Engineer: The target is the bacterial chemotaxis protein CheY: MYKTNVDFSGLRILVVENHELMRRLLGEMLRGFGVRHVRYAHDVPGAIEHIYGARFDVVILDFFLGELDGADFAKHIRFDEDCCNRMVPILLITGMPDHHKVMRVLDAGINAMLAKPIAAKDLYHRIHALIAKPQPFIITNDYVGPQRSRKKPAISKRRPRPALLAASARRRARREMPNPAHEDGILI
The starting binder is: DWKDKFEKQPNHSEESIKRFDELLKKSSFTFFYDDDDDHWLLASSSDEILVYIDDDGNFYLPKKE

A model of the two together, with the target as the first chain:
């Protein structure tokens, strides 16, 4: 219906999807929202080239990308302190959702997930929310991504989690200071 | 409160995971963080809450009848 004055025409969106029909469908939906700048990747190597070659405002990412899944790709971006898209909002899509995939989304620093078949209204609302209400970004040894809790933080730097990768991440790696700084060692 | 209709599931419960998966098959959904209530929601396209997940990763399913 009527929109909130958010203008999608300037958004730069990367779509990572190996199915040609789905890439075309997503492109048609984005164009219908007024998005003008969409780049496409068919696999992880192509997505890497884009992610390190230009800035993006949103990444739309399929879960299945062949050898690596989309959650592995997202986690790689999050833990690379030299990536100019480290803080990019990531929206994951999947055709066969299950408990395991939901838990992987939580651990990978992904901002939201959609199940196929994708309704245009759900895609629109998720993109709008990611742009209009950006979450603070958290960097710890065990988790890098959007803030997941505002209550008492759980100390998770050494907590064993399925598929958790041990990585060195430093708080100084924020490109911009979009929100107040956190106290050291108190996150989540 | 809508959370009163939900129950925390035991860790590593095969039955609970099966129920989780069955809920996901019934409808298309979105999964996102709800800033107002400090949790993650799985919501259907009709805005029905299917599952919620707290900040420790515990998931909650509708209470059995």

Analyst: All structures and binding effects here are computed predictions, not measurements.

Engineer: The first round changes the binder's L to F at position 24 and F to H at position 32. What happens?

Analyst: The pair is predicted to be deleterious. In the binder's first helix, F24 keeps leucine's contacts with target P97 and D98 and adds V102. H32, on the second strand, still meets target R126, but binder S45 loses its hydrogen bond to target D122. Either mutation could be responsible.

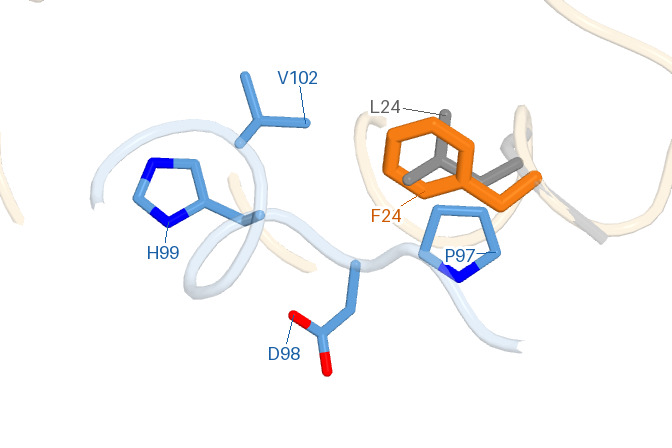
L to F at position 24 near target P97, D98 and V102, with the old side chain gray, the new orange and target residues blue. Here and below, any dashes link polar atoms that lie close in one sampled model; the text follows the consensus of the predictions, so the two can differ.

Engineer: What about F to L at position 31 with D to E at position 55?

Analyst: This is expected to be a stronger binder, and becomes the running best. L31 gives up target V105 but keeps hydrophobic V102, L106 and M113, plus its backbone hydrogen bond to M113. The longer E55, in a loop, retains a hydrogen bond to target S149, reaches R148 and forms a salt bridge with K151. That charge pairing may help, though the mutations' effects are inseparable.

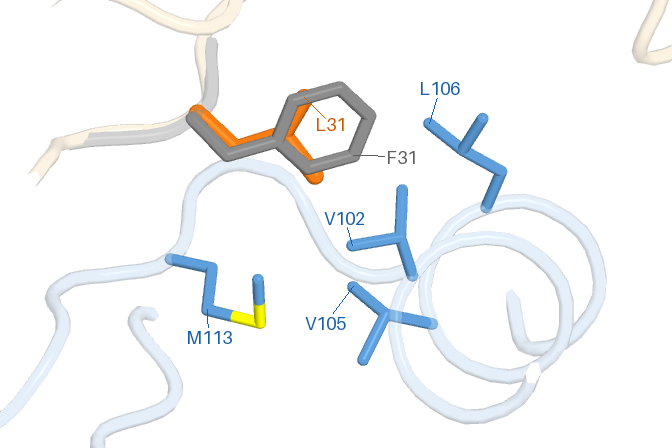
F to L at position 31 beside target V102, V105, L106 and M113.

Engineer: Building on that, L to W at position 31?

Analyst: It is predicted to be strongly deleterious. Tryptophan spreads toward target I110, N111 and A112, but loses V102 and the backbone bond to M113. Binder D35 also loses its salt bridge to target R150. The bulky ring probably disrupts the strand pairing.

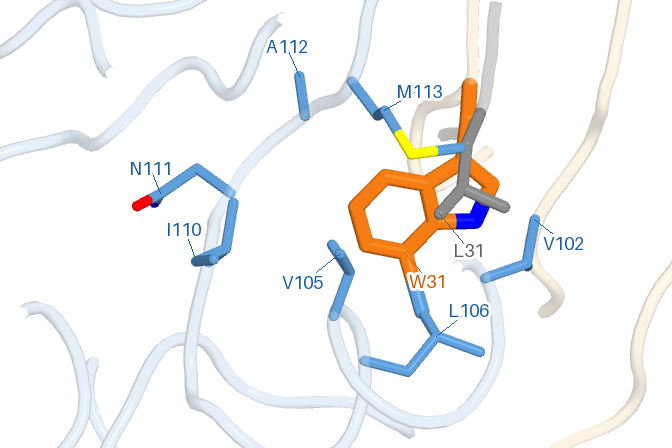
L to W at position 31 amid target V102, L106 and I110 through M113.

Engineer: And D to Q at position 38 with L to M at position 42?

Analyst: A weaker binder is expected. On the third strand, D38 lay against target S149 and hydrogen-bonded to the backbone of R150, whereas uncharged Q38 only grazes R150. M42 sits closer against target V102, apparently without compensating.

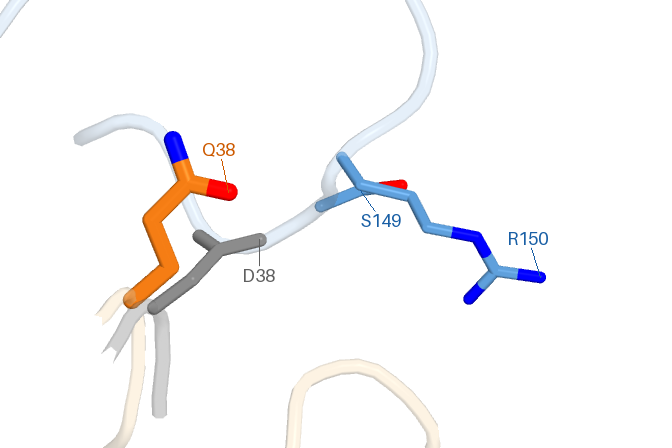
D to Q at position 38 by target S149 and R150.

Engineer: How do T to M at position 30 and E to D at position 55 fare?

Analyst: Together they are predicted to be deleterious. M30 keeps target L114 and adds D122, while the shorter D55 holds S149 but loses the K151 salt bridge, a plausible cost.

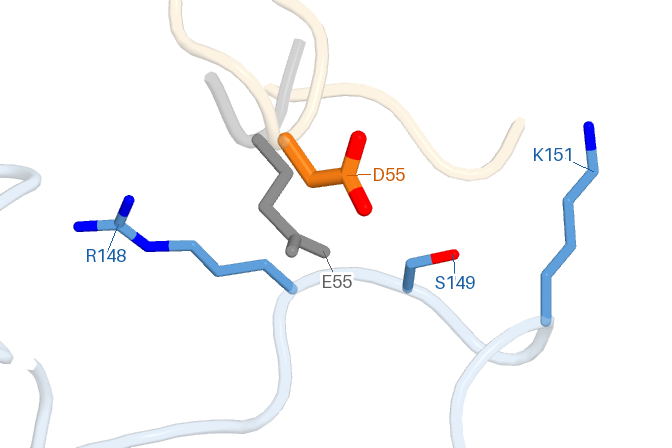
E to D at position 55 near target R148, S149 and K151.

Engineer: What does F to A at position 29 do?

Analyst: The mutation is predicted to be beneficial, and joins L31 and E55 in the running best. Alanine gives up the ring's packing against target P97, M113 and A115 but preserves the backbone bond to A115. Binder F20 gains target D98, and binder W40 gains target P146, so removing bulk may let the binder settle better.

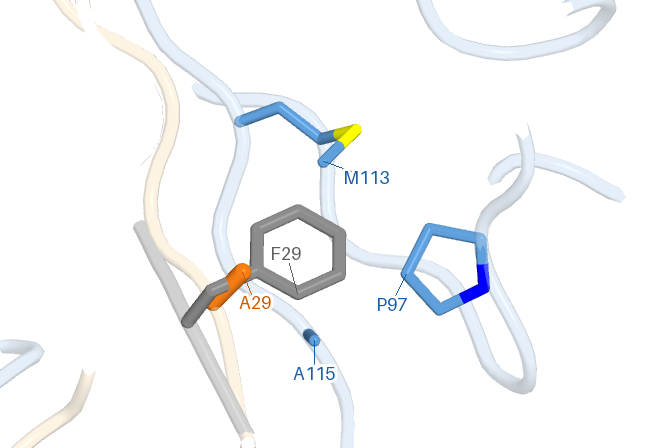
F to A at position 29 beside target P97, M113 and A115.

Engineer: Next, D to S at position 38?

Analyst: That is expected to be a weaker binder. Serine hydrogen-bonds to target R150 but loses aspartate's bond to S149, and binder W40, I53 and E55 shed contacts too. A negative charge probably suits this arginine- and lysine-rich target loop better.

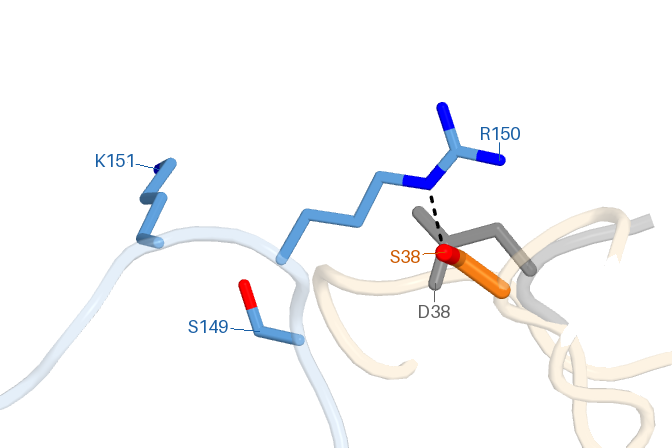
D to S at position 38 by target S149, R150 and K151.

Engineer: Suppose we take L to P at position 31 and F to L at position 59?

Analyst: A far weaker binder is expected, with no reliable bound arrangement. Proline lacks the backbone NH used in strand pairing, so it may break the link to target M113. What becomes of position 59's contact with target H99 is unknown.

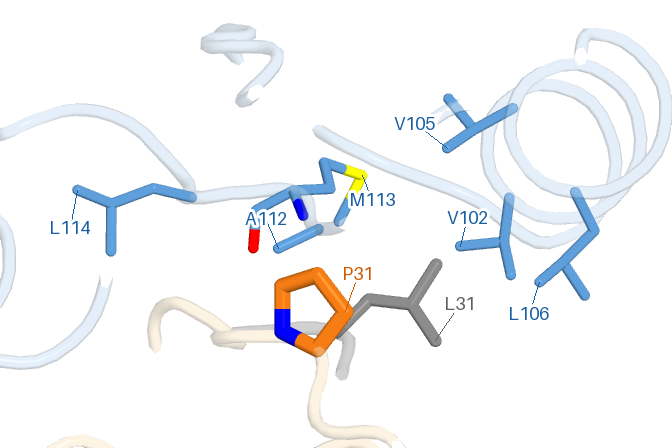
L to P at position 31, overlaid on the earlier design's pose near target V102, L106 and M113.

Engineer: What of L to G at position 31 with D to E at position 35?

Analyst: The combination is predicted to be roughly neutral, so the running best stands. Glycine loses leucine's packing but keeps the backbone bond to target M113. E35, in a loop, keeps a backbone bond to target R150 without the salt bridge. The contacts don't explain why these losses are tolerated.

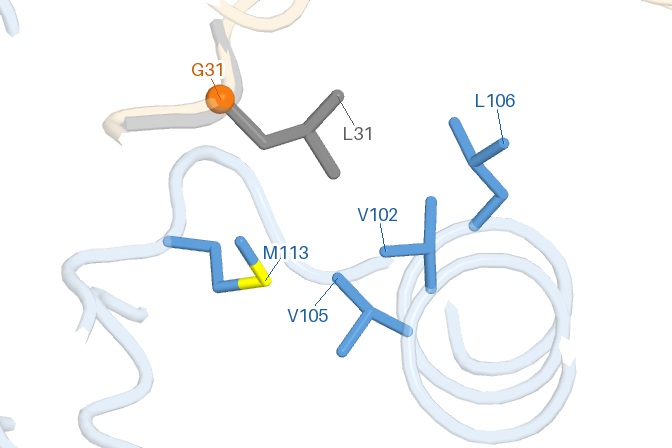
L to G at position 31 facing target V102, L106 and M113.

Engineer: And L to A at position 31 with F to Q at position 32?

Analyst: These are predicted to be highly deleterious. A31 stays bonded to target M113 but loses V102 and L106, while Q32 trades aromatic packing on target R126 for a hydrogen bond. Since glycine was tolerated at 31, losing the ring at 32 may matter more, though neither mutation is isolated.

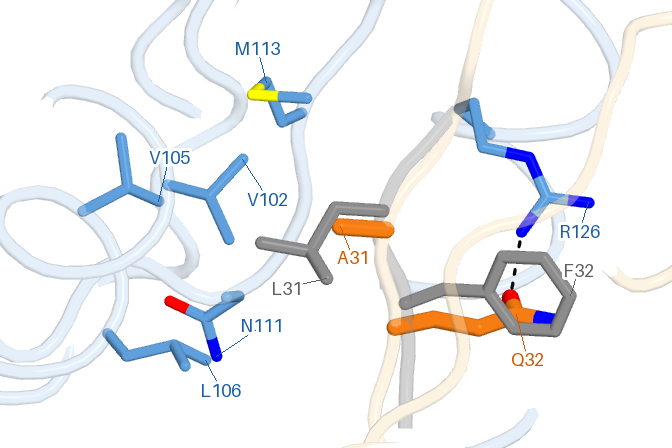
L to A at position 31 and F to Q at position 32, with target V102, L106, M113 and R126.

Engineer: How about F to L at position 20 and I to V at position 53?

Analyst: Expect a much weaker binder. In the first helix, L20 keeps target H99 but loses D98 and V102. On the fourth strand, V53 loses target M103 and scarcely reaches L106. Both smaller side chains seem to leave the target's helix less well covered.

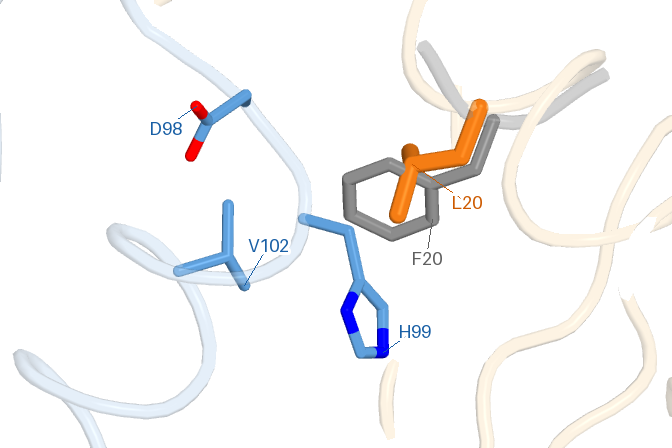
F to L at position 20 near target D98, H99 and V102.

Engineer: Then E to A at position 15 with I to L at position 17?

Analyst: The prediction is strongly deleterious. Position 15 has no lasting target contact either way, and L17 meets target H99 as isoleucine did. Nearby contacts shift, with binder F20 losing target D98, but they don't clearly explain so large an effect.

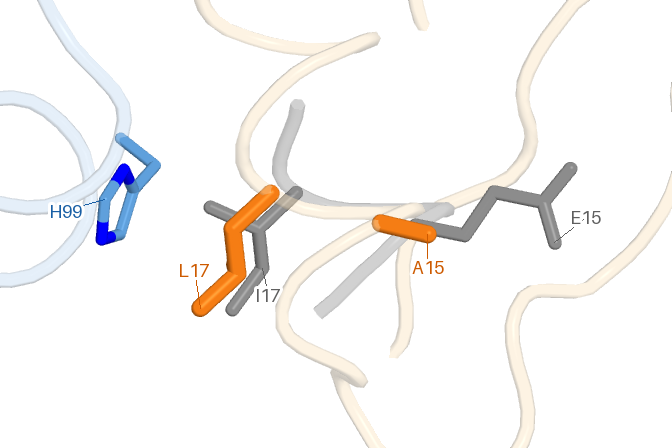
E to A at position 15 and I to L at position 17, with target H99.

Engineer: What follows from L to P at position 31 with F to Y at position 59?

Analyst: This is expected to be a far weaker binder, again with no dependable placement. Tyrosine preserves the ring that met target H99, which points toward proline disrupting the strand, without proving it.

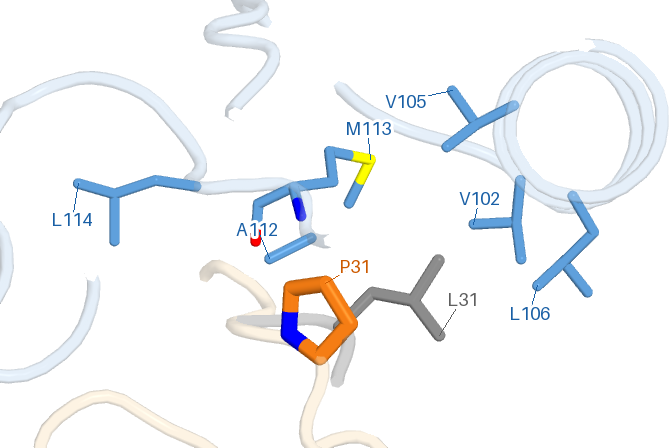
L to P at position 31, superimposed on the earlier design's pose by target A112, M113 and L114.

Engineer: And D to W at position 21 with E to D at position 55?

Analyst: They are predicted to be severely deleterious, leaving the bound arrangement uncertain. D21 lay against target D98 and hydrogen-bonded to the backbone of H99, a snug polar site that tryptophan may crowd. Shortening E55 could contribute too.

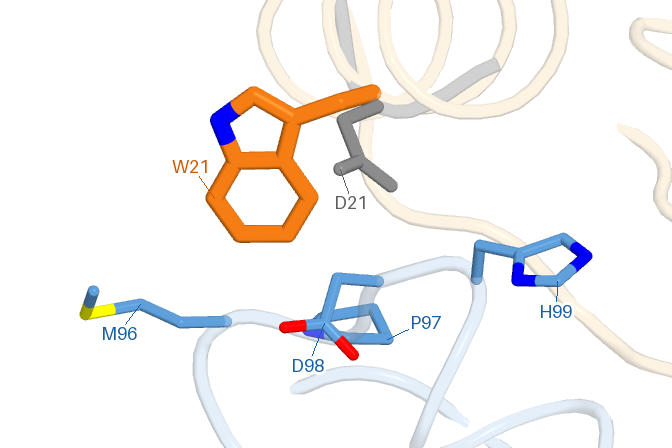
D to W at position 21, laid over the earlier design's pose near target P97, D98 and H99.

Engineer: What about D to T at position 38?

Analyst: Threonine is predicted to be deleterious. It touches target R150 but loses the hydrogen bonds to S149 and the R150 backbone. Like serine and glutamine, it lacks the charge this loop appears to favor.

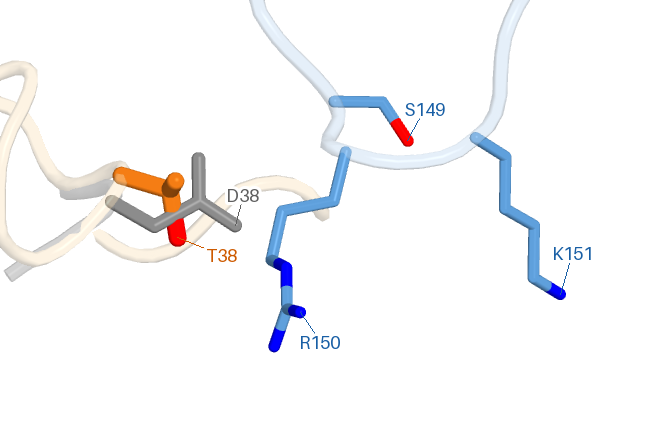
D to T at position 38 beside target S149, R150 and K151.

Engineer: And I to V at position 17 with E to D at position 55?

Analyst: The result is expected to be a weaker binder. V17 still touches target H99. D55 bonds to target S149 and touches K151, but loses glutamate's contacts with R148 and K152. Shorter reach may matter, though position 55 never changes alone.

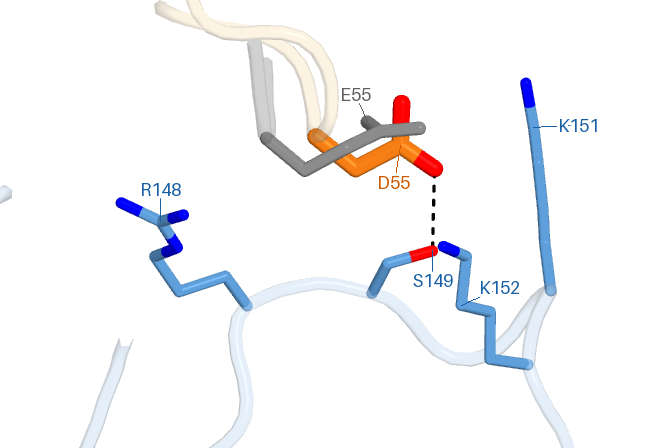
E to D at position 55 among target R148, S149, K151 and K152.

Engineer: Which design is best overall?

Analyst: The one with A29, L31 and E55, confidently modelled and expected to be a far stronger binder than the start: DWKDKFEKQPNHSEESIKRFDELLKKSSATLFYDDDDDHWLLASSSDEILVYIDEDGNFYLPKKE

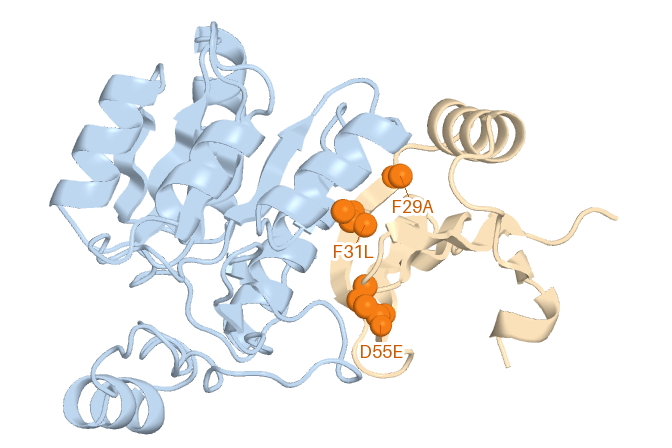
The final complex, with the target pale blue, the binder pale orange and side chains that differ from the start as orange spheres.

Engineer: What does this target want from a binder?

Analyst: The predictions favor a strand whose backbone pairs with target A115 and M113, with small alanine at binder position 29, leucine at 31 (though glycine can be tolerated) and phenylalanine at 32 against target R126. They favor keeping hydrophobic I17, F20, W40 and I53 along the target helix from H99 to L106, and polar D21 at its start. Acidic binder residues, especially D38 and probably E55, suit the basic target loop from R148 to K152. They disfavor bulk at 29, tryptophan at 31 and the uncharged replacements tried at 38, and, on evidence from paired mutations, proline at 31, tryptophan at 21 and smaller side chains at 20 and 53.